Biochemist: The target is acyl-CoA thioesterase from an unclassified Quinella: MTVTTLHRVKFFDTDTMGVVHHANYIRWFETGRVEFLRALNLTLTEMMDDGIVFPIVEIGAKFHAPAKFDDEIEIETTAEALTRAKMKFRYVIRKRGDEKILADGSSTNVFTRDGKICRLPEKFFARLVKGLG

The starting nanobody, numbered sequentially along its chain, is: DVQLVESGGGVVQPGGSLRLSCVASGYNVGRHRVGWYRQAPGKEREKVAHILWNGDPYYADSAKGRFTISRDESKNTVYLQMNSLRPEDTAAYYCRAYDIRKREDYWGQGTLVTVSS

Structural biologist: Nothing here is measured; the structures and all effects on binding are computed predictions.

Biochemist: In round one, would I100F+R103G bind the target more weakly than the starting design, or more strongly?

Structural biologist: Far more weakly, the model predicts. In CDR3, I100 rests against the target's E76, T78, Y91 and V92, while R103 pairs with target D104 despite nearby positive charges. The variant cannot be placed reliably. Phenylalanine may be too bulky, and glycine gives up the salt bridge, but their effects can't be separated.

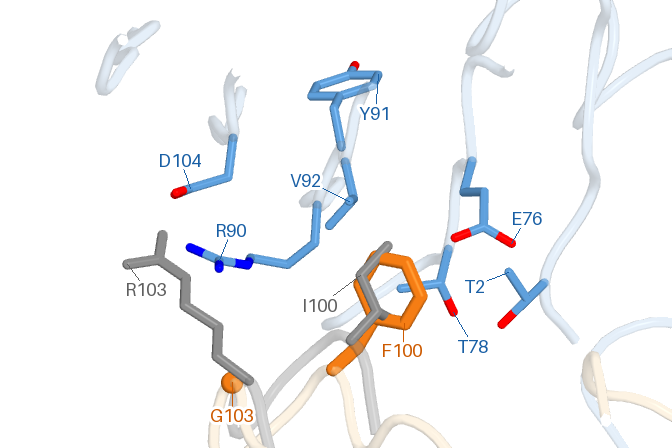
I100F+R103G near target E76, T78, V92 and D104, with old side chains gray, new ones orange and target residues blue. In every panel, a dashed line is a polar contact in that particular model; the text goes by what most predictions agree on, which may be fewer bonds.

Biochemist: Hypothetically, would H32W+Y58L make binding worse or better?

Structural biologist: Much worse, by prediction. H32 in CDR1 hydrogen-bonds to target M1 and T2, and Y58 in CDR2 lies against the target's loop residues R96 and G97. No dependable complex emerges with both replaced, so either could be responsible. The starting design stays.

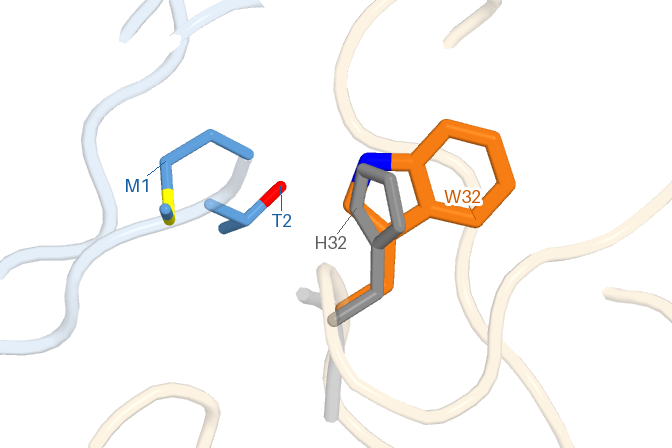
H32W beside target M1 and T2, overlaid on the earlier design's pose.

Biochemist: Does L52Y+W53H bind less well than the starting design?

Structural biologist: No, it's predicted to bind better, and both CDR2 changes carry forward. L52 only touches target T4; tyrosine keeps that contact and adds hydrogen bonds to target E74 and R96. H53 gives up tryptophan's contacts with target M1 and A39, but stays against T2, V3 and T4 and hydrogen-bonds to T4's backbone. Rings that also make polar bonds seem to suit these strands, though the credit belongs to the pair.

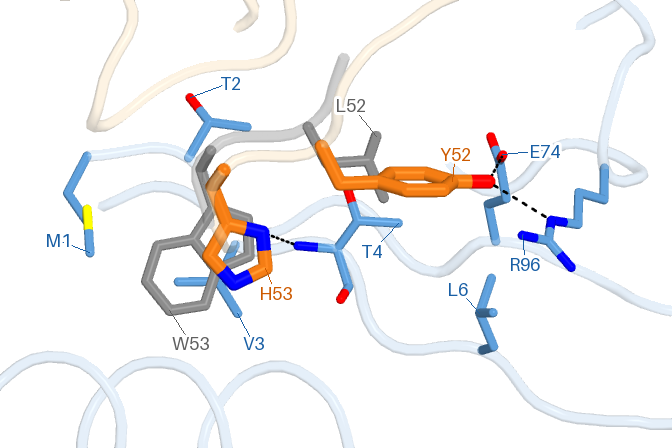
L52Y+W53H with target T2, V3, T4, E74 and R96.

Biochemist: Would Y52D+R101L hurt how this binder sticks?

Structural biologist: Yes, it's predicted to hurt, so neither is kept. D52 still touches target T4, but loses tyrosine's hydrogen bonds and puts a negative charge near target E74. Binder R33 also loses its salt bridge to target E76. In CDR3, L101 keeps arginine's contact with target T78 and adds E80 and R90, apparently without compensating.

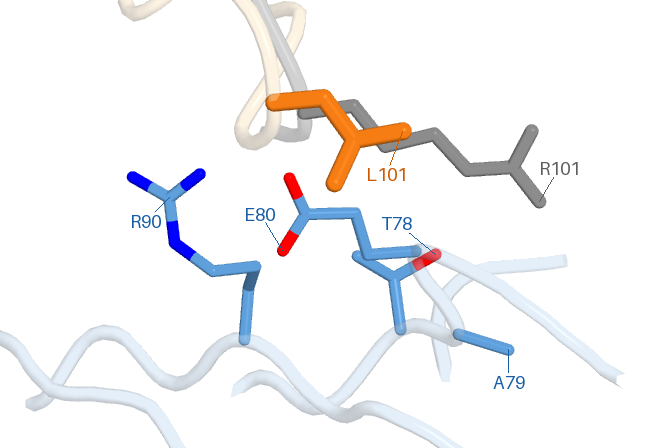
R101L beside target T78, A79, E80 and R90.

Biochemist: Would R31K+Y98W bind more weakly than the best design so far, or more strongly?

Structural biologist: More strongly, the model suggests, and both are adopted. In CDR1, K31 retains the contact with target M1 and the backbone bond to T2, while its other hydrogen bond moves from the backbone of G131 to that of K130, in a target helix. CDR3 position 98 only grazes the target, at R94 and I101 before and E76 after. Elsewhere, binder R33 gains a hydrogen bond to target T4, and binder I100 and R103 engage target R90, though R103 no longer nestles against D104. The benefit may be indirect, and neither change can claim it alone.

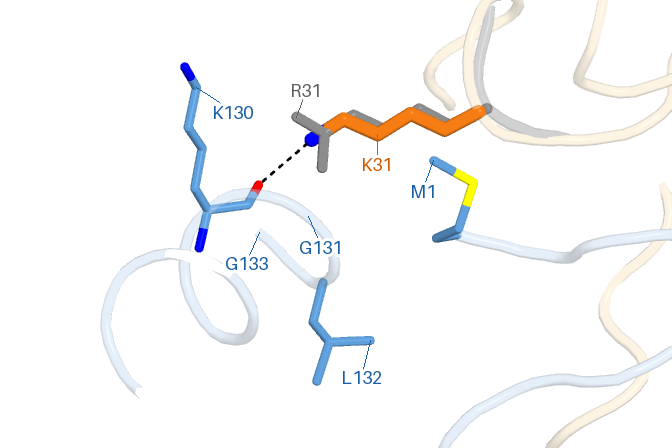
R31K with target M1, K130 and G131.

Biochemist: Would H53N+I100V make it a worse binder or a better one?

Structural biologist: Far worse, according to the model, so both are dropped. H53 lies along target residues T2 to T4, and I100 touches the target's T2, E76, T77, T78 and V92. Both replacements are smaller and might leave gaps, but without a trustworthy placement that remains an inference.

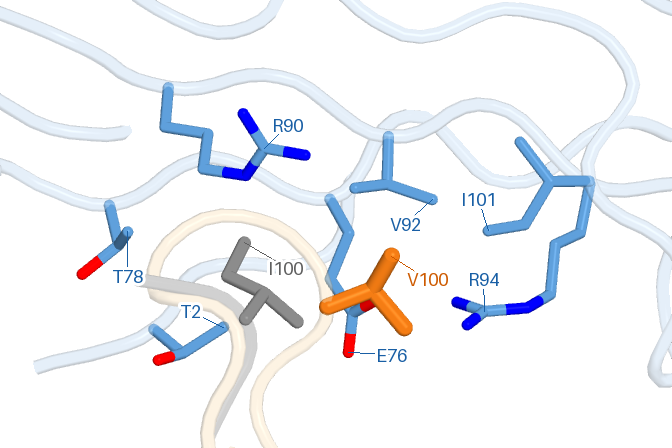
I100V on the earlier design's pose, near target T2, E76, T78 and V92.

Biochemist: Does K31F+Y58R bind less well than the best design so far?

Structural biologist: Yes, far less well in the prediction, and it is set aside. Phenylalanine cannot donate lysine's hydrogen bond to the backbone of target K130, and arginine at 58 would bring a positive charge to where tyrosine meets target R96. Either could matter; the variant's own contacts are uncertain.

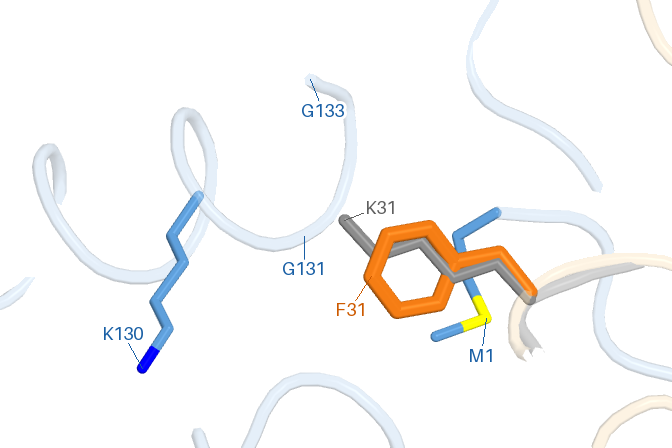
K31F overlaid on the earlier pose, with target M1, K130 and G131.

Biochemist: Would R33Y hurt its hold on the target?

Structural biologist: Yes, it's expected to hurt badly, so arginine stays. R33 in CDR1 forms salt bridges with the target's E74 and E76 and a hydrogen bond to T4. With tyrosine, the model finds no convincing arrangement. This single change suggests that the acidic pair needs a positive partner.

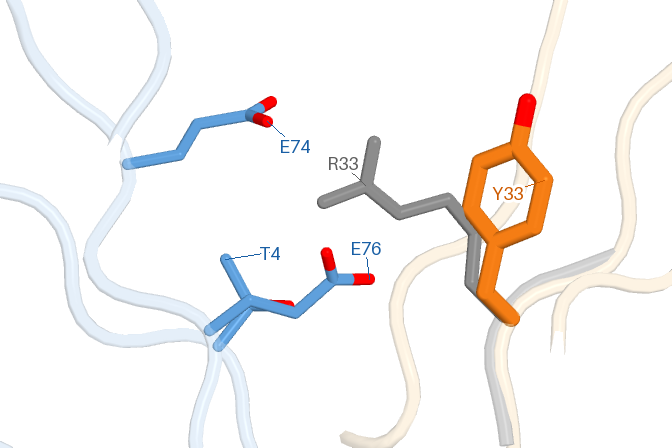
R33Y on the earlier pose, facing target T4, E74 and E76.

Biochemist: Would Y52N+R103K be weaker or stronger than the best design so far?

Structural biologist: Much weaker, as modelled, and neither carries forward. Asparagine may be too short to reach target E74 and R96 as Y52 does. Lysine preserves the charge at 103, but perhaps not arginine's fit against target R90 and D104. There is no reliable structure to test either idea.

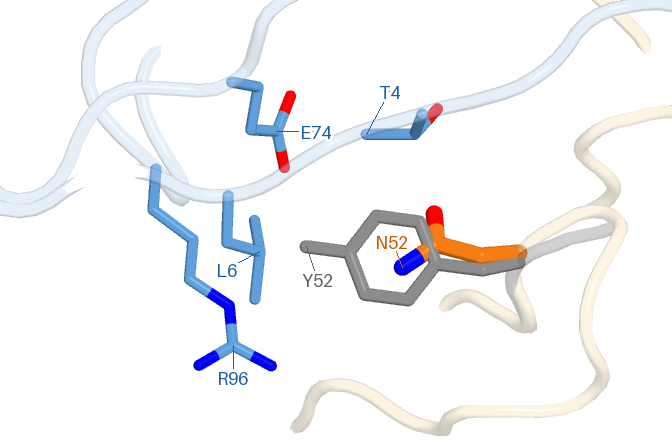
Y52N superimposed on the earlier pose, near target T4, L6, E74 and R96.

Biochemist: Hypothetically, would Y52T alone make binding worse or better?

Structural biologist: Far worse, the model says, so Y52 remains. Threonine has a hydroxyl too, but lacks the ring that lies against target T4 and E74. Its placement is unresolved, but it probably cannot carry that hydroxyl far enough to bond with target E74 and R96.

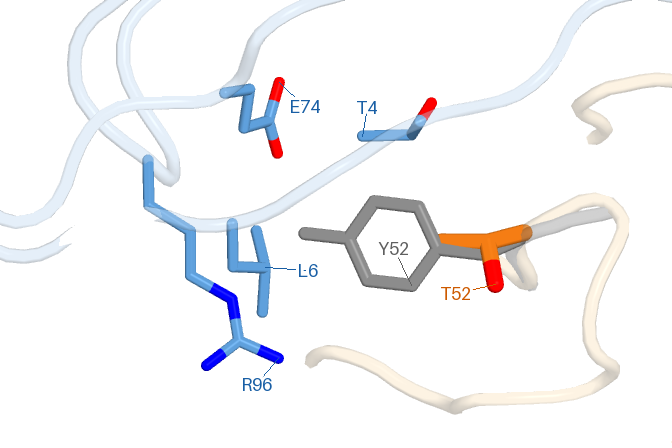
Y52T on the earlier pose, beside target T4, L6, E74 and R96.

Biochemist: Does Y52N+R103F bind less well than the best design so far?

Structural biologist: Yes, predicted binding is far poorer, and the pair is discarded. Phenylalanine at 103 would remove a positive charge near target R90, but also the salt bridge to D104. No clear binding mode appears. Both rounds containing Y52N fare badly, which casts suspicion on losing the tyrosine without clearing either change at 103.

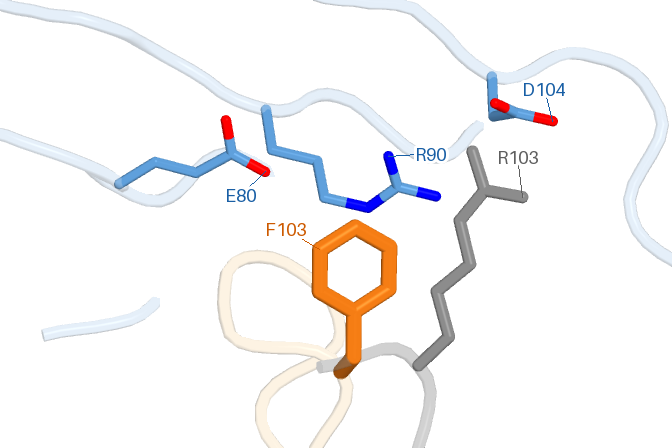
R103F overlaid on the earlier pose, with target E80, R90 and D104.

Biochemist: Would Y58W hurt how the binder sticks?

Structural biologist: No, the prediction shows no real effect, and Y58 is retained. Tryptophan leans on target R96 and G97 just as tyrosine does. That loop seems to accept either aromatic face, with no reward for the larger one.

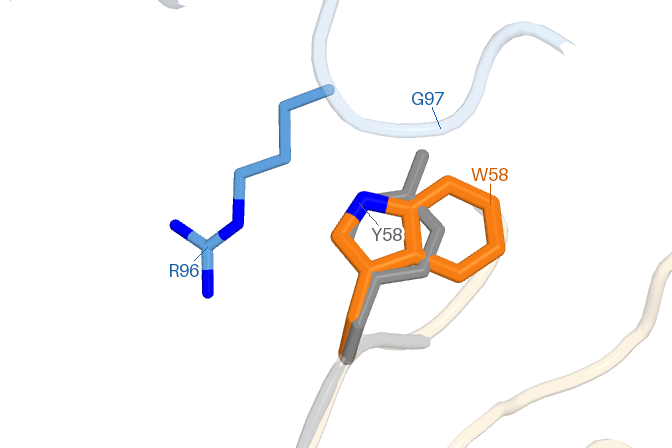
Y58W against target R96 and G97.

Biochemist: Would R33S+R96Q bind more weakly or more strongly than the best design so far?

Structural biologist: Far more weakly, by prediction, so both arginines stay. The binder's own R96, in CDR3, pairs with target E99, while R33 pairs with target E74 and E76. Neutral replacements cannot form those salt bridges, and the variant has no dependable docking position. That fits a need for complementary charge, though it doesn't isolate R96Q.

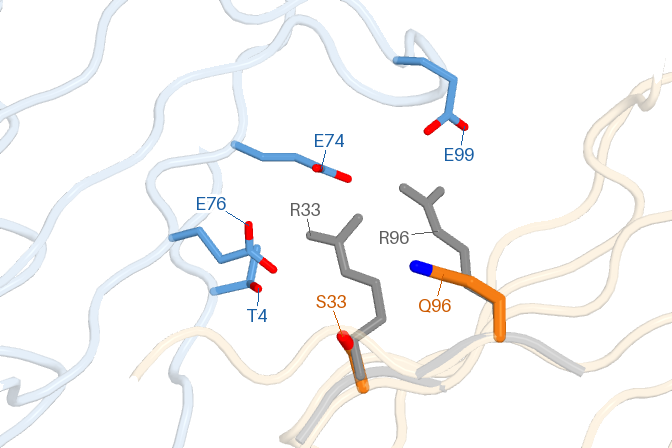
R33S+R96Q on the earlier pose, with target T4, E74, E76 and E99.

Biochemist: Would Y52A make this binder worse or better?

Structural biologist: Much worse, as computed, and it isn't kept. A methyl group can make neither of tyrosine's hydrogen bonds to target E74 and R96, and offers little surface to T4. The new contacts can't be assigned, but the result again suggests that this position needs reach.

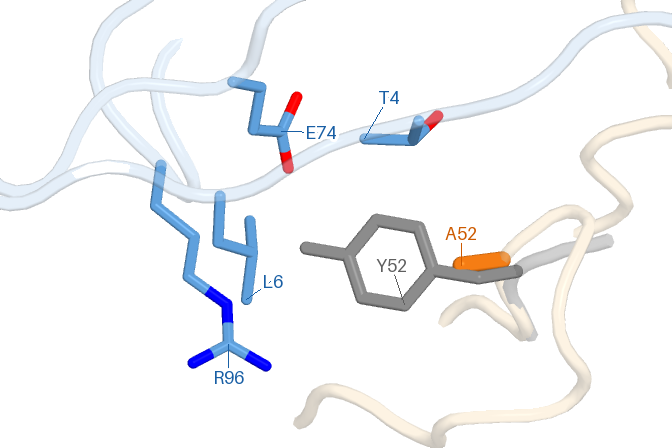
Y52A laid over the earlier pose, near target T4, L6, E74 and R96.

Biochemist: Does H32N bind less well than the best design so far?

Structural biologist: No, it's predicted to bind better, and it carries forward. Asparagine keeps histidine's hydrogen bonds to target T2 and the backbone of M1, and trades close packing against T2 for a bond to that residue's backbone. Binder R101 also gains a hydrogen bond to the backbone of target E80. The compact amide probably matches the target's exposed N-terminal backbone more closely.

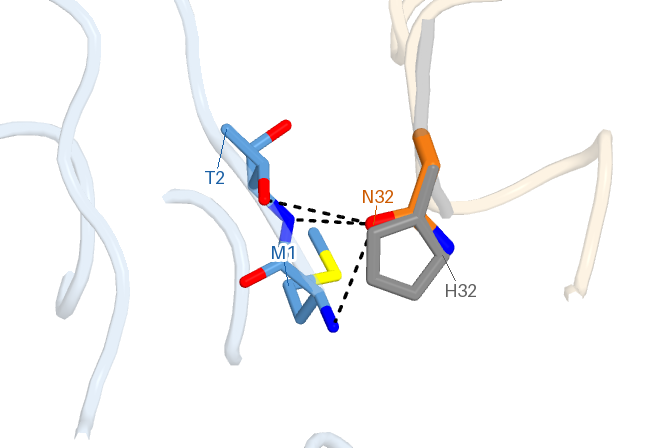
H32N beside target M1 and T2.

Biochemist: Which design is best overall?

Structural biologist: The one carrying R31K+H32N+L52Y+W53H+Y98W. It is predicted to bind far better than the start, with moderate confidence in the modelled interface. Its sequence is: DVQLVESGGGVVQPGGSLRLSCVASGYNVGKNRVGWYRQAPGKEREKVAHIYHNGDPYYADSAKGRFTISRDESKNTVYLQMNSLRPEDTAAYYCRAWDIRKREDYWGQGTLVTVSS

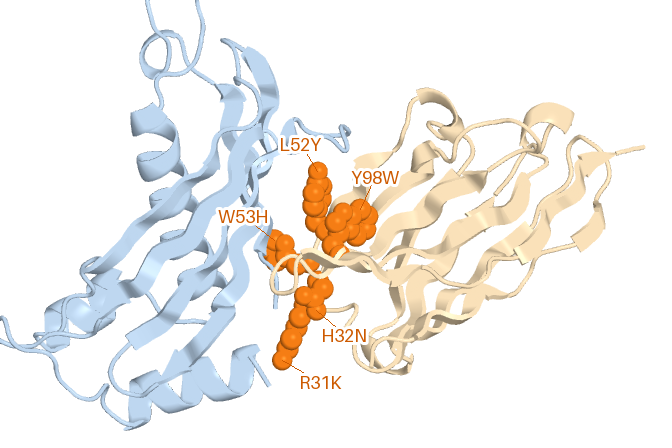
The whole final complex, with the target pale blue, the binder pale orange and side chains that differ from the start as orange spheres.

Biochemist: So what does this target want from a binder?

Structural biologist: The predictions favor positive charge opposite its glutamates: R33 against target E74 and E76, and binder R96 against target E99. Framework residues K47 and Y37 also meet E99, though neither is varied. Along the target's N-terminal stretch, the preference is for hydrogen bonds to the backbone, supplied by K31, N32 and H53, with the clearest evidence for asparagine at 32.

At 52 the predictions favor tyrosine, whose ring and hydroxyl together span target T4, E74 and R96. Position 58 accepts tyrosine or tryptophan. Isoleucine looks safest at 100, against target E76, T78 and V92, although its replacements come only in pairs with other changes. The predictions argue against short side chains at 52, an acid beside target E74, and stripping the positive charge from 33.